Researcher: The target is holo-[acyl-carrier-protein] synthase from a Planctomycetota bacterium.

Target sequence: MDFPRIEQMIERHGDRFVDRVFTAAEKQYAGSHRNSVEKYAGRFAAKEAILKLIGTGWRGRIGWTDIEVVNDPAGRPEVRLSGEVQQIAQRLRIRQISISITHTANFAIASAVALADSNEPERL

Starting nanobody sequence: EVQLVESGGGQVETGGSLRLSCQASGSTDSILAMAWFRQRPGKEREFVATIQISSGSTTYGSSVKGRFTISRDNAKSTVYLQMNSLKPEDTAVYYCYANGIESDSWGQGTQVTVSS

Folding the sequences together gives this model.
Amino acid sequence: MDFPRIEQMIERHGDRFVDRVFTAAEKQYAGSHRNSVEKYAGRFAAKEAILKLIGTGWRGRIGWTDIEVVNDPAGRPEVRLSGEVQQIAQRLRIRQISISITHTANFAIASAVALADSNEPERL
Amino acid sequence: EVQLVESGGGQVETGGSLRLSCQASGSTDSILAMAWFRQRPGKEREFVATIQISSGSTTYGSSVKGRFTISRDNAKSTVYLQMNSLKPEDTAVYYCYANGIESDSWGQGTQVTVSS
Repeated sequence: MDFPRIEQMIERHGDRFVDRVFTAAEKQYAGSHRNSVEKYAGRFAAKEAILKLIGTGWRGRIGWTDIEVVNDPAGRPEVRLSGEVQQIAQRLRIRQISISITHTANFAIASAVALADSNEPERL
Repeated sequence: EVQLVESGGGQVETGGSLRLSCQASGSTDSILAMAWFRQRPGKEREFVATIQISSGSTTYGSSVKGRFTISRDNAKSTVYLQMNSLKPEDTAVYYCYANGIESDSWGQGTQVTVSS
């Protein structure tokens, strides 16, 4: 997610974009930092990575706020799932998701890796 | 609001190819992702492919991976689904979907029929 794109979406759509995509906790976290655009871009990139991870279970309407990025006490990003996304993860028998968020000068990159039960069907 | 119009459906023999198009109009700058779904006779609607607008990242359903390719033109108002090595099981109504900032939109669907 590049920073000019996230800035443009905030400028053009304001709270409609932010409230559509980010939870209250994510907004509070990003707003408490000088580099709020960078924090929003990182969280958006993480949500895209999670949607890609569960994509084979996707059945339509997925809420962006069903994926919440939080930081643990050490500052590492973690993911909490809810709603339809959580149900998909349960059907895939996902027990743990690890995410990594990296920033370059102009955009954020995220990756996601899931640990699932070995007896789980690989397709839905 | 975003309106979606699919085209390119039709009848083709097993092993053949078709290219579906979905043209978006209206508030297209609010689109976050576009996708294809399909509904086979007597089945629930199922995921086929998606493309994230900002990153260009693509994801495919397991039954079509390696055979289908989603792409977007440079104008960002049209997405395509290239369907190769078609099988009778691919017979379905194919729907375009847009996930947007304000709302989600669905196309009316286009029929694809794969004969043996």

Modeller: All structures and outcomes here come from prediction rather than measurement, so real binding may differ.

Researcher: Numbering each chain sequentially, the first step is S55N in the nanobody's CDR2. What happens?

Modeller: Computed binding stays about the same. Serine only grazes the target's E48, and asparagine does likewise, so the position seems able to take a slightly larger polar group. The nanobody's F47 picks up a contact with target T56, to no evident benefit. The starting design remains the parent sequence, which each step is built on and compared with.

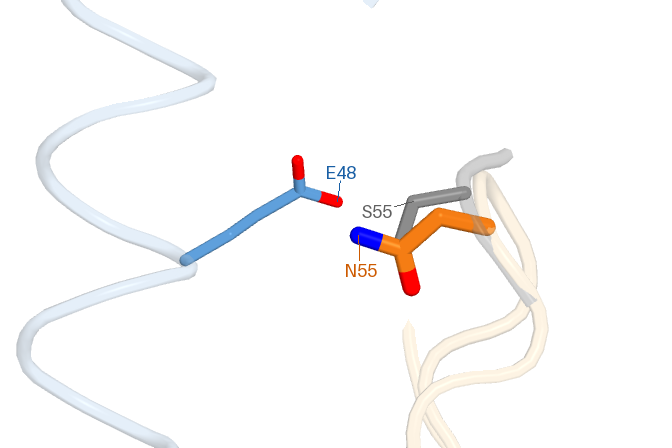
S55N beside target E48, with the old side chain in gray, the new one in orange and target residues in blue. Here and below, any dashes link polar atoms that lie close in one sampled model; a bond that most other predictions lack is treated as absent in the text.

Researcher: What about L32Q, in CDR1?

Modeller: That variant is predicted to bind far worse. The leucine rests against the target's W64, whereas with glutamine the model finds no reliable placement for the nanobody. A polar amide is probably a poor substitute for a hydrocarbon side chain against a tryptophan ring. L32 stays.

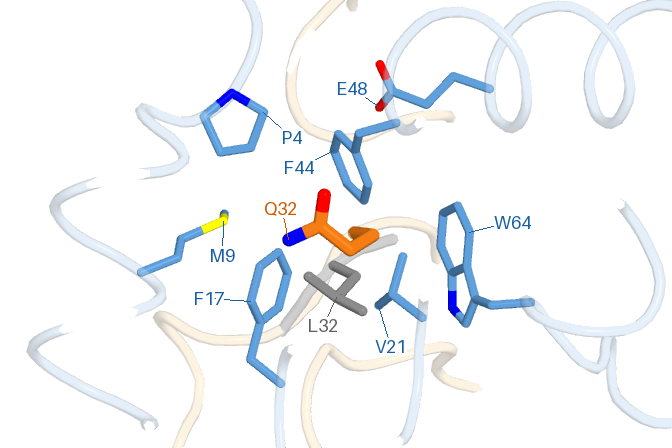
L32Q among target residues including M9, F17, F44 and W64.

Researcher: And I101H/S103N, both in CDR3?

Modeller: Computed binding goes down sharply. In the parent sequence, I101 lies against H13, R16 and F17 on a target helix, while S103 just brushes target R20. The variant has no dependable binding pose. Losing the isoleucine's nonpolar packing is a plausible cause, but this step cannot separate the two swaps, and neither is kept.

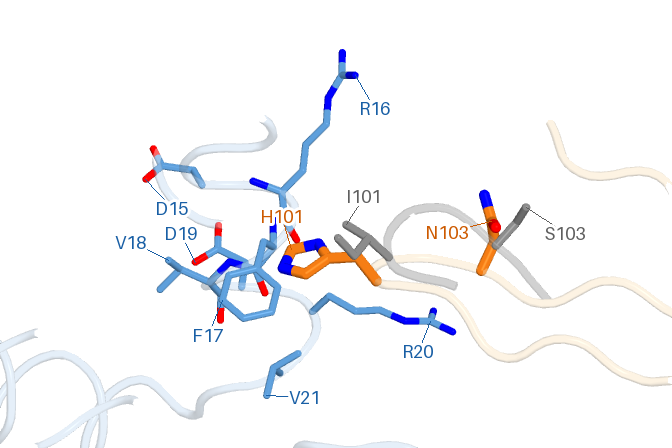
I101H/S103N overlaid on the parent's pose, near target R16, F17 and R20.

Researcher: How does L32E do?

Modeller: It is much less likely to bind, by the model. Leucine's contact with target W64 gives way to an uncertain pose, as it does with glutamine. Burying a carboxylate beside that ring would cost its favorable contacts with water. Since the neutral amide also fares badly, the common problem looks like lost hydrophobic packing more than charge alone.

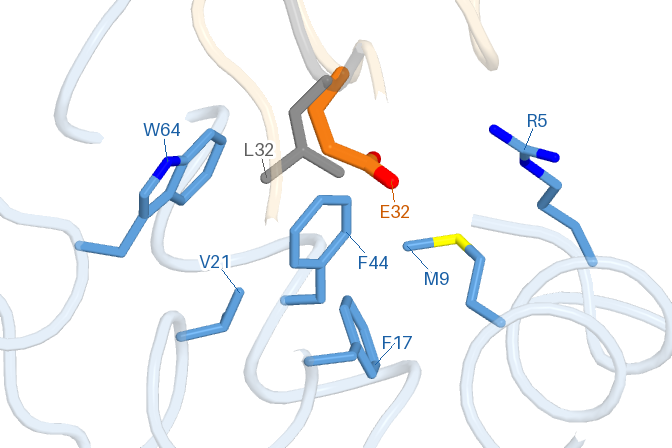
L32E overlaid on the parent's pose, with target M9, F17, F44 and W64.

Researcher: What does D104R do in CDR3?

Modeller: The nanobody is predicted to bind far worse. Its aspartate forms a salt bridge with the target's R20, and with arginine there the complex cannot be placed with confidence. The swap removes an attraction and would bring two positive charges together, which likely explains the drop. The parent sequence keeps D104.

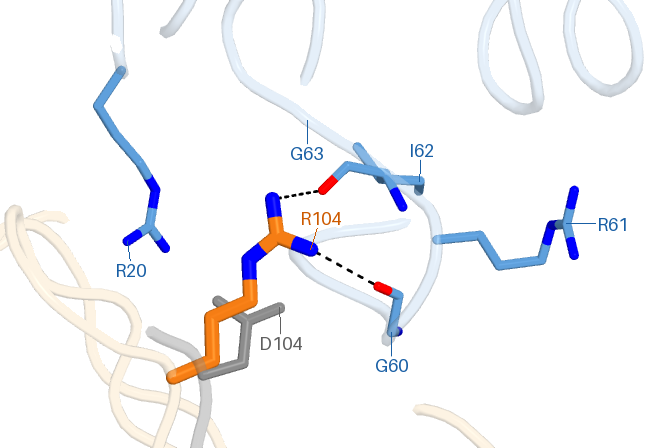
D104R with target R20 and residues G60 to G63.

Researcher: What about I101T?

Modeller: Computed binding goes down. Isoleucine's packing against target H13, R16 and F17 is replaced by no well-defined arrangement. Threonine keeps the branch near the backbone but is shorter and carries a hydroxyl. This swap comes alone, so it points to the nonpolar bulk of I101 mattering in its own right, and the isoleucine stays.

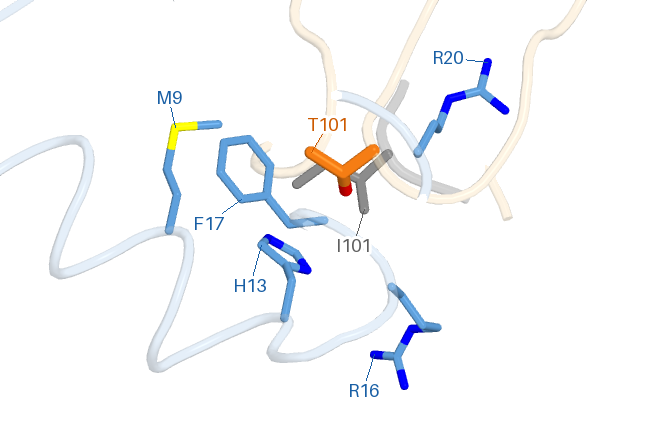
I101T among target M9, H13, R16, F17 and R20.

Researcher: How about S55P/S103W, in CDR2 and CDR3?

Modeller: The pair makes the nanobody much less likely to bind, by the model. The serines sit at the fringe of the interface, S55 by target E48 and S103 by target R20, yet the variant has no trustworthy pose. Those faint contacts don't explain so large a loss. Proline may distort its loop or tryptophan may crowd its surroundings, but neither can be singled out. Both serines remain.

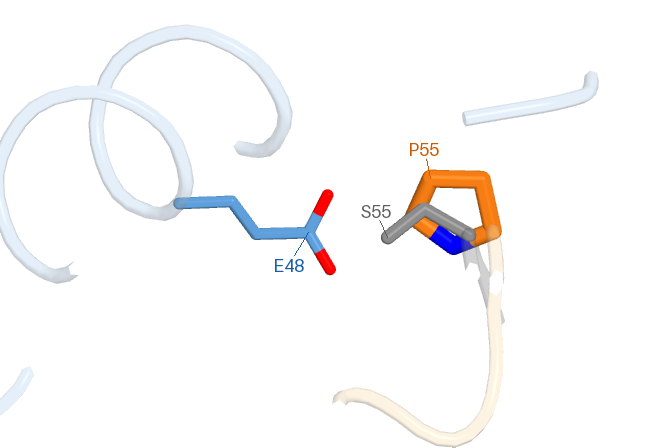
S55P overlaid on the parent's pose, beside target E48.

Researcher: What happens with N99I in CDR3?

Modeller: It is predicted to bind far worse. The asparagine makes a hydrogen bond with the target's W64, which an isoleucine side chain cannot do, and the model no longer settles on a pose. A nearby tryptophan does not always call for a hydrophobic partner, because its ring also carries an NH that can donate a hydrogen bond.

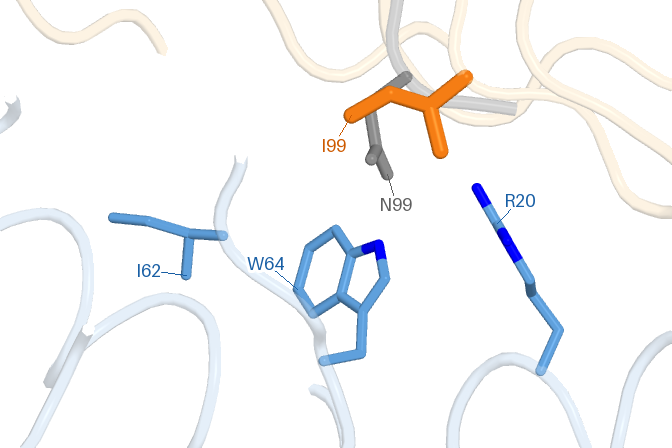
N99I near target R20, I62 and W64.

Researcher: And N99T?

Modeller: Computed binding goes down, though less steeply than with isoleucine. Again there is no reliable pose in place of the one where asparagine bonds to target W64. Threonine can form hydrogen bonds, but its hydroxyl sits closer to the backbone than asparagine's amide, so polarity may not be enough without the right reach.

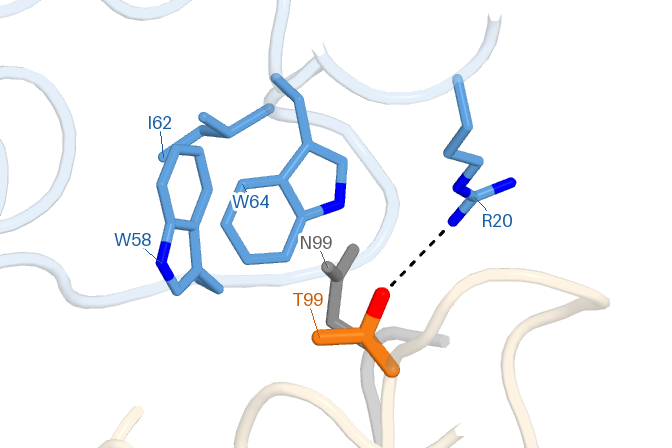
N99T with target R20, W58, I62 and W64.

Researcher: What about N99V?

Modeller: That too is less likely to bind, by the model, with the pose left uncertain. Valine offers target W64 no hydrogen bond. Isoleucine, threonine and valine all lack the amide and all branch close to the backbone, so either the lost bond or an awkward fit in the loop could be responsible. N99 stays in the parent sequence.

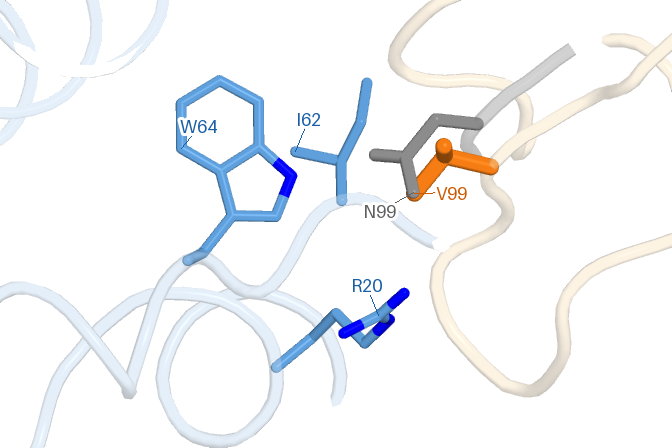
N99V beside target R20, I62 and W64.

Researcher: How does S55T/S57T fare in CDR2?

Modeller: The variant is predicted to bind worse. Position 55 still only skims target E48. At 57, serine's hydrogen bond to target K52 becomes a simple packing contact, and elsewhere the nanobody's A35 loses touch with target W58. The added methyl groups may shift how the nanobody sits, though their effects can't be told apart. Neither swap is kept.

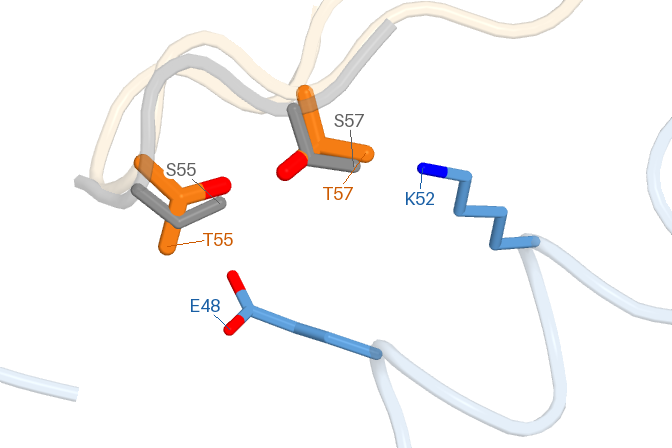
S55T/S57T with target E48 and K52.

Researcher: What about M34T/G100A, in CDR1 and CDR3?

Modeller: Computed binding goes up. Position 34 has no consistent contact with the target as either residue, and position 100 keeps its backbone hydrogen bond to target R20, so the contacts don't account for the gain. Alanine might stiffen CDR3, or threonine might alter the nanobody's internal packing, but neither can be credited alone. Both swaps enter the parent sequence.

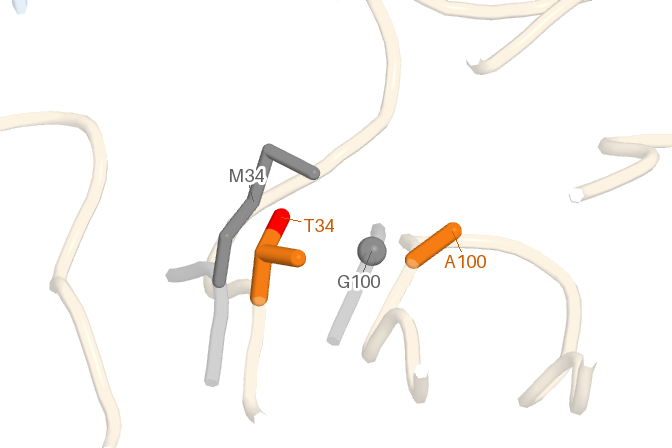
M34T/G100A, with no target residue near enough to be drawn.

Researcher: What does Q52K do in CDR2?

Modeller: It is predicted to bind worse than the new parent sequence. Glutamine lies against the target's E48, and lysine does the same without forming a salt bridge. An opposite charge nearby is therefore no guarantee of a gain. The lysine may pay for partial burial with nothing in return, and it is not kept.

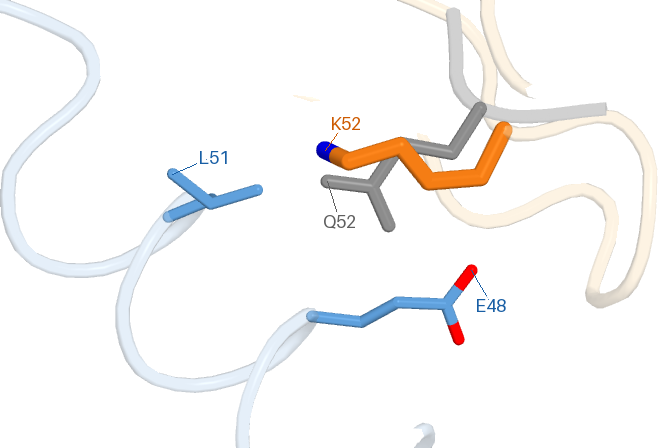
Q52K next to target E48 and L51.

Researcher: And Q52F?

Modeller: This one is more likely to bind, by the model. Where glutamine meets only target E48, phenylalanine also packs against the target's L51, K52, W58 and W64. The ring appears to fill a largely nonpolar hollow between a helix and the tryptophans, which would also explain why lysine is a poor match. Q52F is carried forward alongside M34T/G100A.

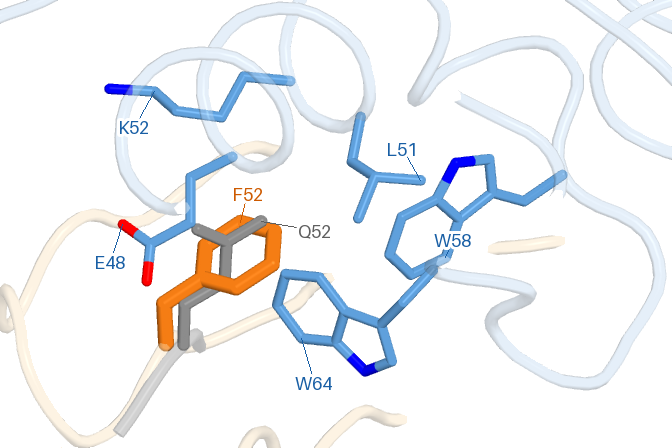
Q52F among target E48, L51, K52, W58 and W64.

Researcher: How about S57R, also in CDR2?

Modeller: Computed binding goes down. In the current parent sequence, the serine rests against target K52. Arginine reaches further, touching target A49 and hydrogen bonding to the backbone of target A110, but both it and the nanobody's F52 lose contact with that lysine. The new contacts apparently don't repay the loss, and a positive charge near the lysine may add to the cost. S57 stays.

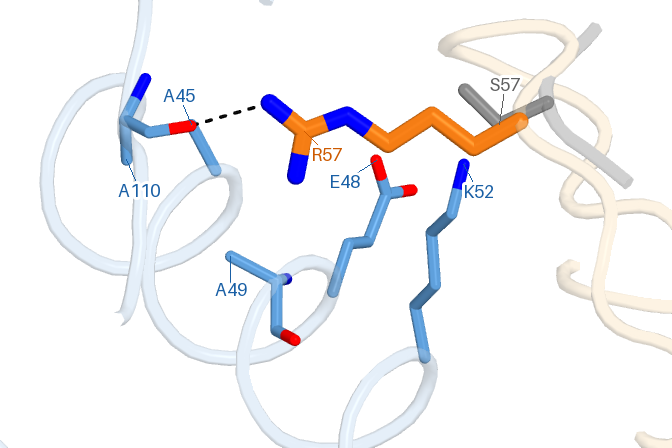
S57R with target A45, E48, A49, K52 and A110.

Researcher: What happens with A33T/I53E, in CDR1 and CDR2?

Modeller: The pair is predicted to bind about as well as the parent sequence. Alanine only grazes target I62, while threonine packs against target W64. Isoleucine hardly reaches target R5, while glutamate forms a salt bridge with it. The nanobody's S54 also gains a hydrogen bond to target E48. The cost of shedding water from these polar groups may offset the added contacts, and neither swap is adopted.

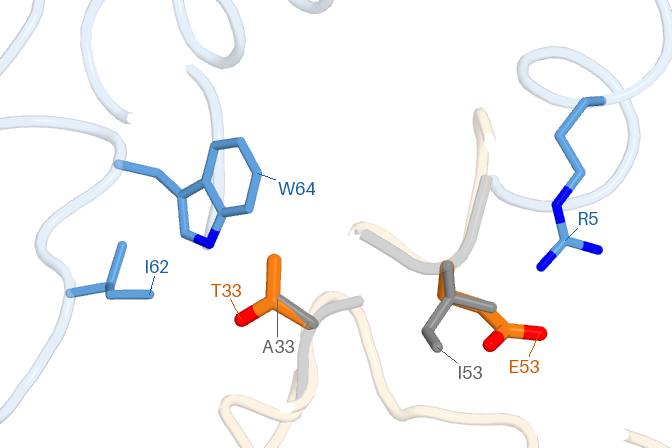
A33T/I53E with target R5, I62 and W64.

Researcher: What about Y97N, at the base of CDR3?

Modeller: The nanobody becomes less likely to bind, by the model. The tyrosine now lies along target R61 and I62 and hydrogen bonds to the I62 backbone, whereas asparagine merely brushes target W58. The nanobody's N99 gains contact with W58, but its D104 loses a salt bridge to target R61 and its F52 parts from target K52. Tyrosine's length and broad ring seem to hold this target loop in place, so Y97 remains.

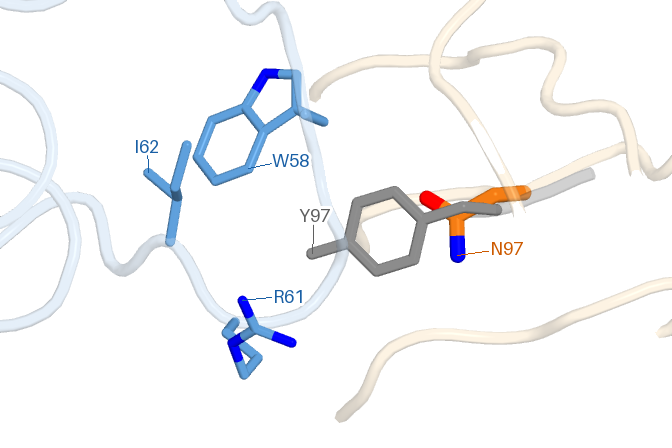
Y97N near target W58, R61 and I62.

Researcher: How does F52Y do?

Modeller: It is predicted to bind worse. Tyrosine keeps phenylalanine's contacts with target E48, L51 and W64 but loses those with target K52 and W58. The only chemical difference is a hydroxyl, which suggests the hollow lacks room or a good partner for it and the ring has to shift. F52 stays.

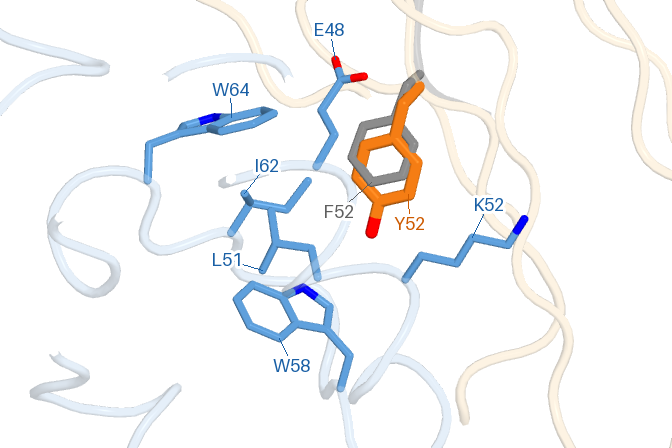
F52Y among target E48, L51, K52, W58, I62 and W64.

Researcher: And L32H/F52V, in CDR1 and CDR2?

Modeller: Computed binding goes down a long way. In the parent sequence, L32 packs against target F17 and W64, and F52 fills the hollow on W64's flank. With a more polar histidine and a much smaller valine, no convincing pose emerges. Either swap could weaken the packing around that tryptophan, and their shares are unknown. Neither is kept.

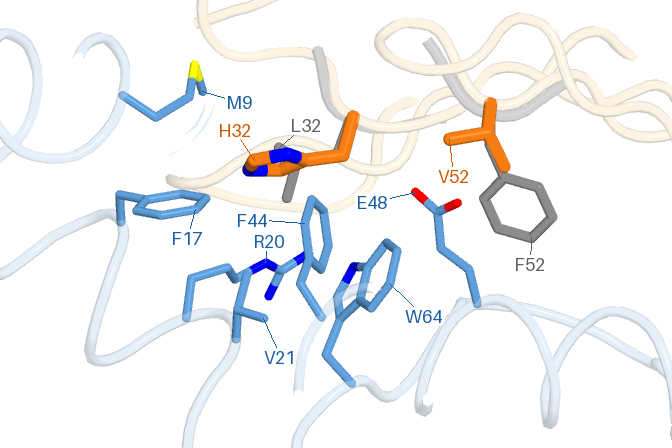
L32H/F52V overlaid on the parent's pose, with target residues including F17, E48 and W64.

Researcher: Which design is best overall?

Modeller: The one carrying M34T/Q52F/G100A. It is predicted to bind far better than the starting nanobody, although the model is only moderately confident of the interface.

Final nanobody sequence: EVQLVESGGGQVETGGSLRLSCQASGSTDSILATAWFRQRPGKEREFVATIFISSGSTTYGSSVKGRFTISRDNAKSTVYLQMNSLKPEDTAVYYCYANAIESDSWGQGTQVTVSS

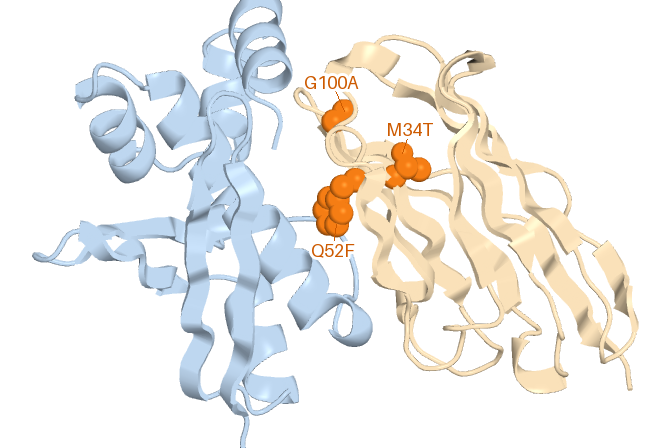
The whole final complex, with the target in pale blue, the nanobody in pale orange and side chains that differ from the start as orange spheres.

Researcher: So what does this target want from a binder?

Modeller: The predictions favor nonpolar packing around the target's F17, W58 and W64. On the nanobody, that means leucine at 32, isoleucine at 101 and phenylalanine at 52, with framework F37 and F47 also covering W58. They favor tyrosine at 97 along the target's R61 and I62, and asparagine at 99 to hydrogen bond with target W64 and the I62 backbone. T34 and A100 are supported only as a pair.

Around that core, acidic nanobody residues meet target arginines: D29 with R12, E102 with R16, E44 with R59, and D104 with R20 and R61. Of these, only D104 is tested by a swap.

The predictions argue against polar replacements at 32 or 101, branching near the backbone at 99, lysine or tyrosine at 52, a small residue at 97, and arginine at 57 or 104. Asparagine at 55 and the A33T/I53E pair are tolerated, but their extra contacts bring no rise in computed binding.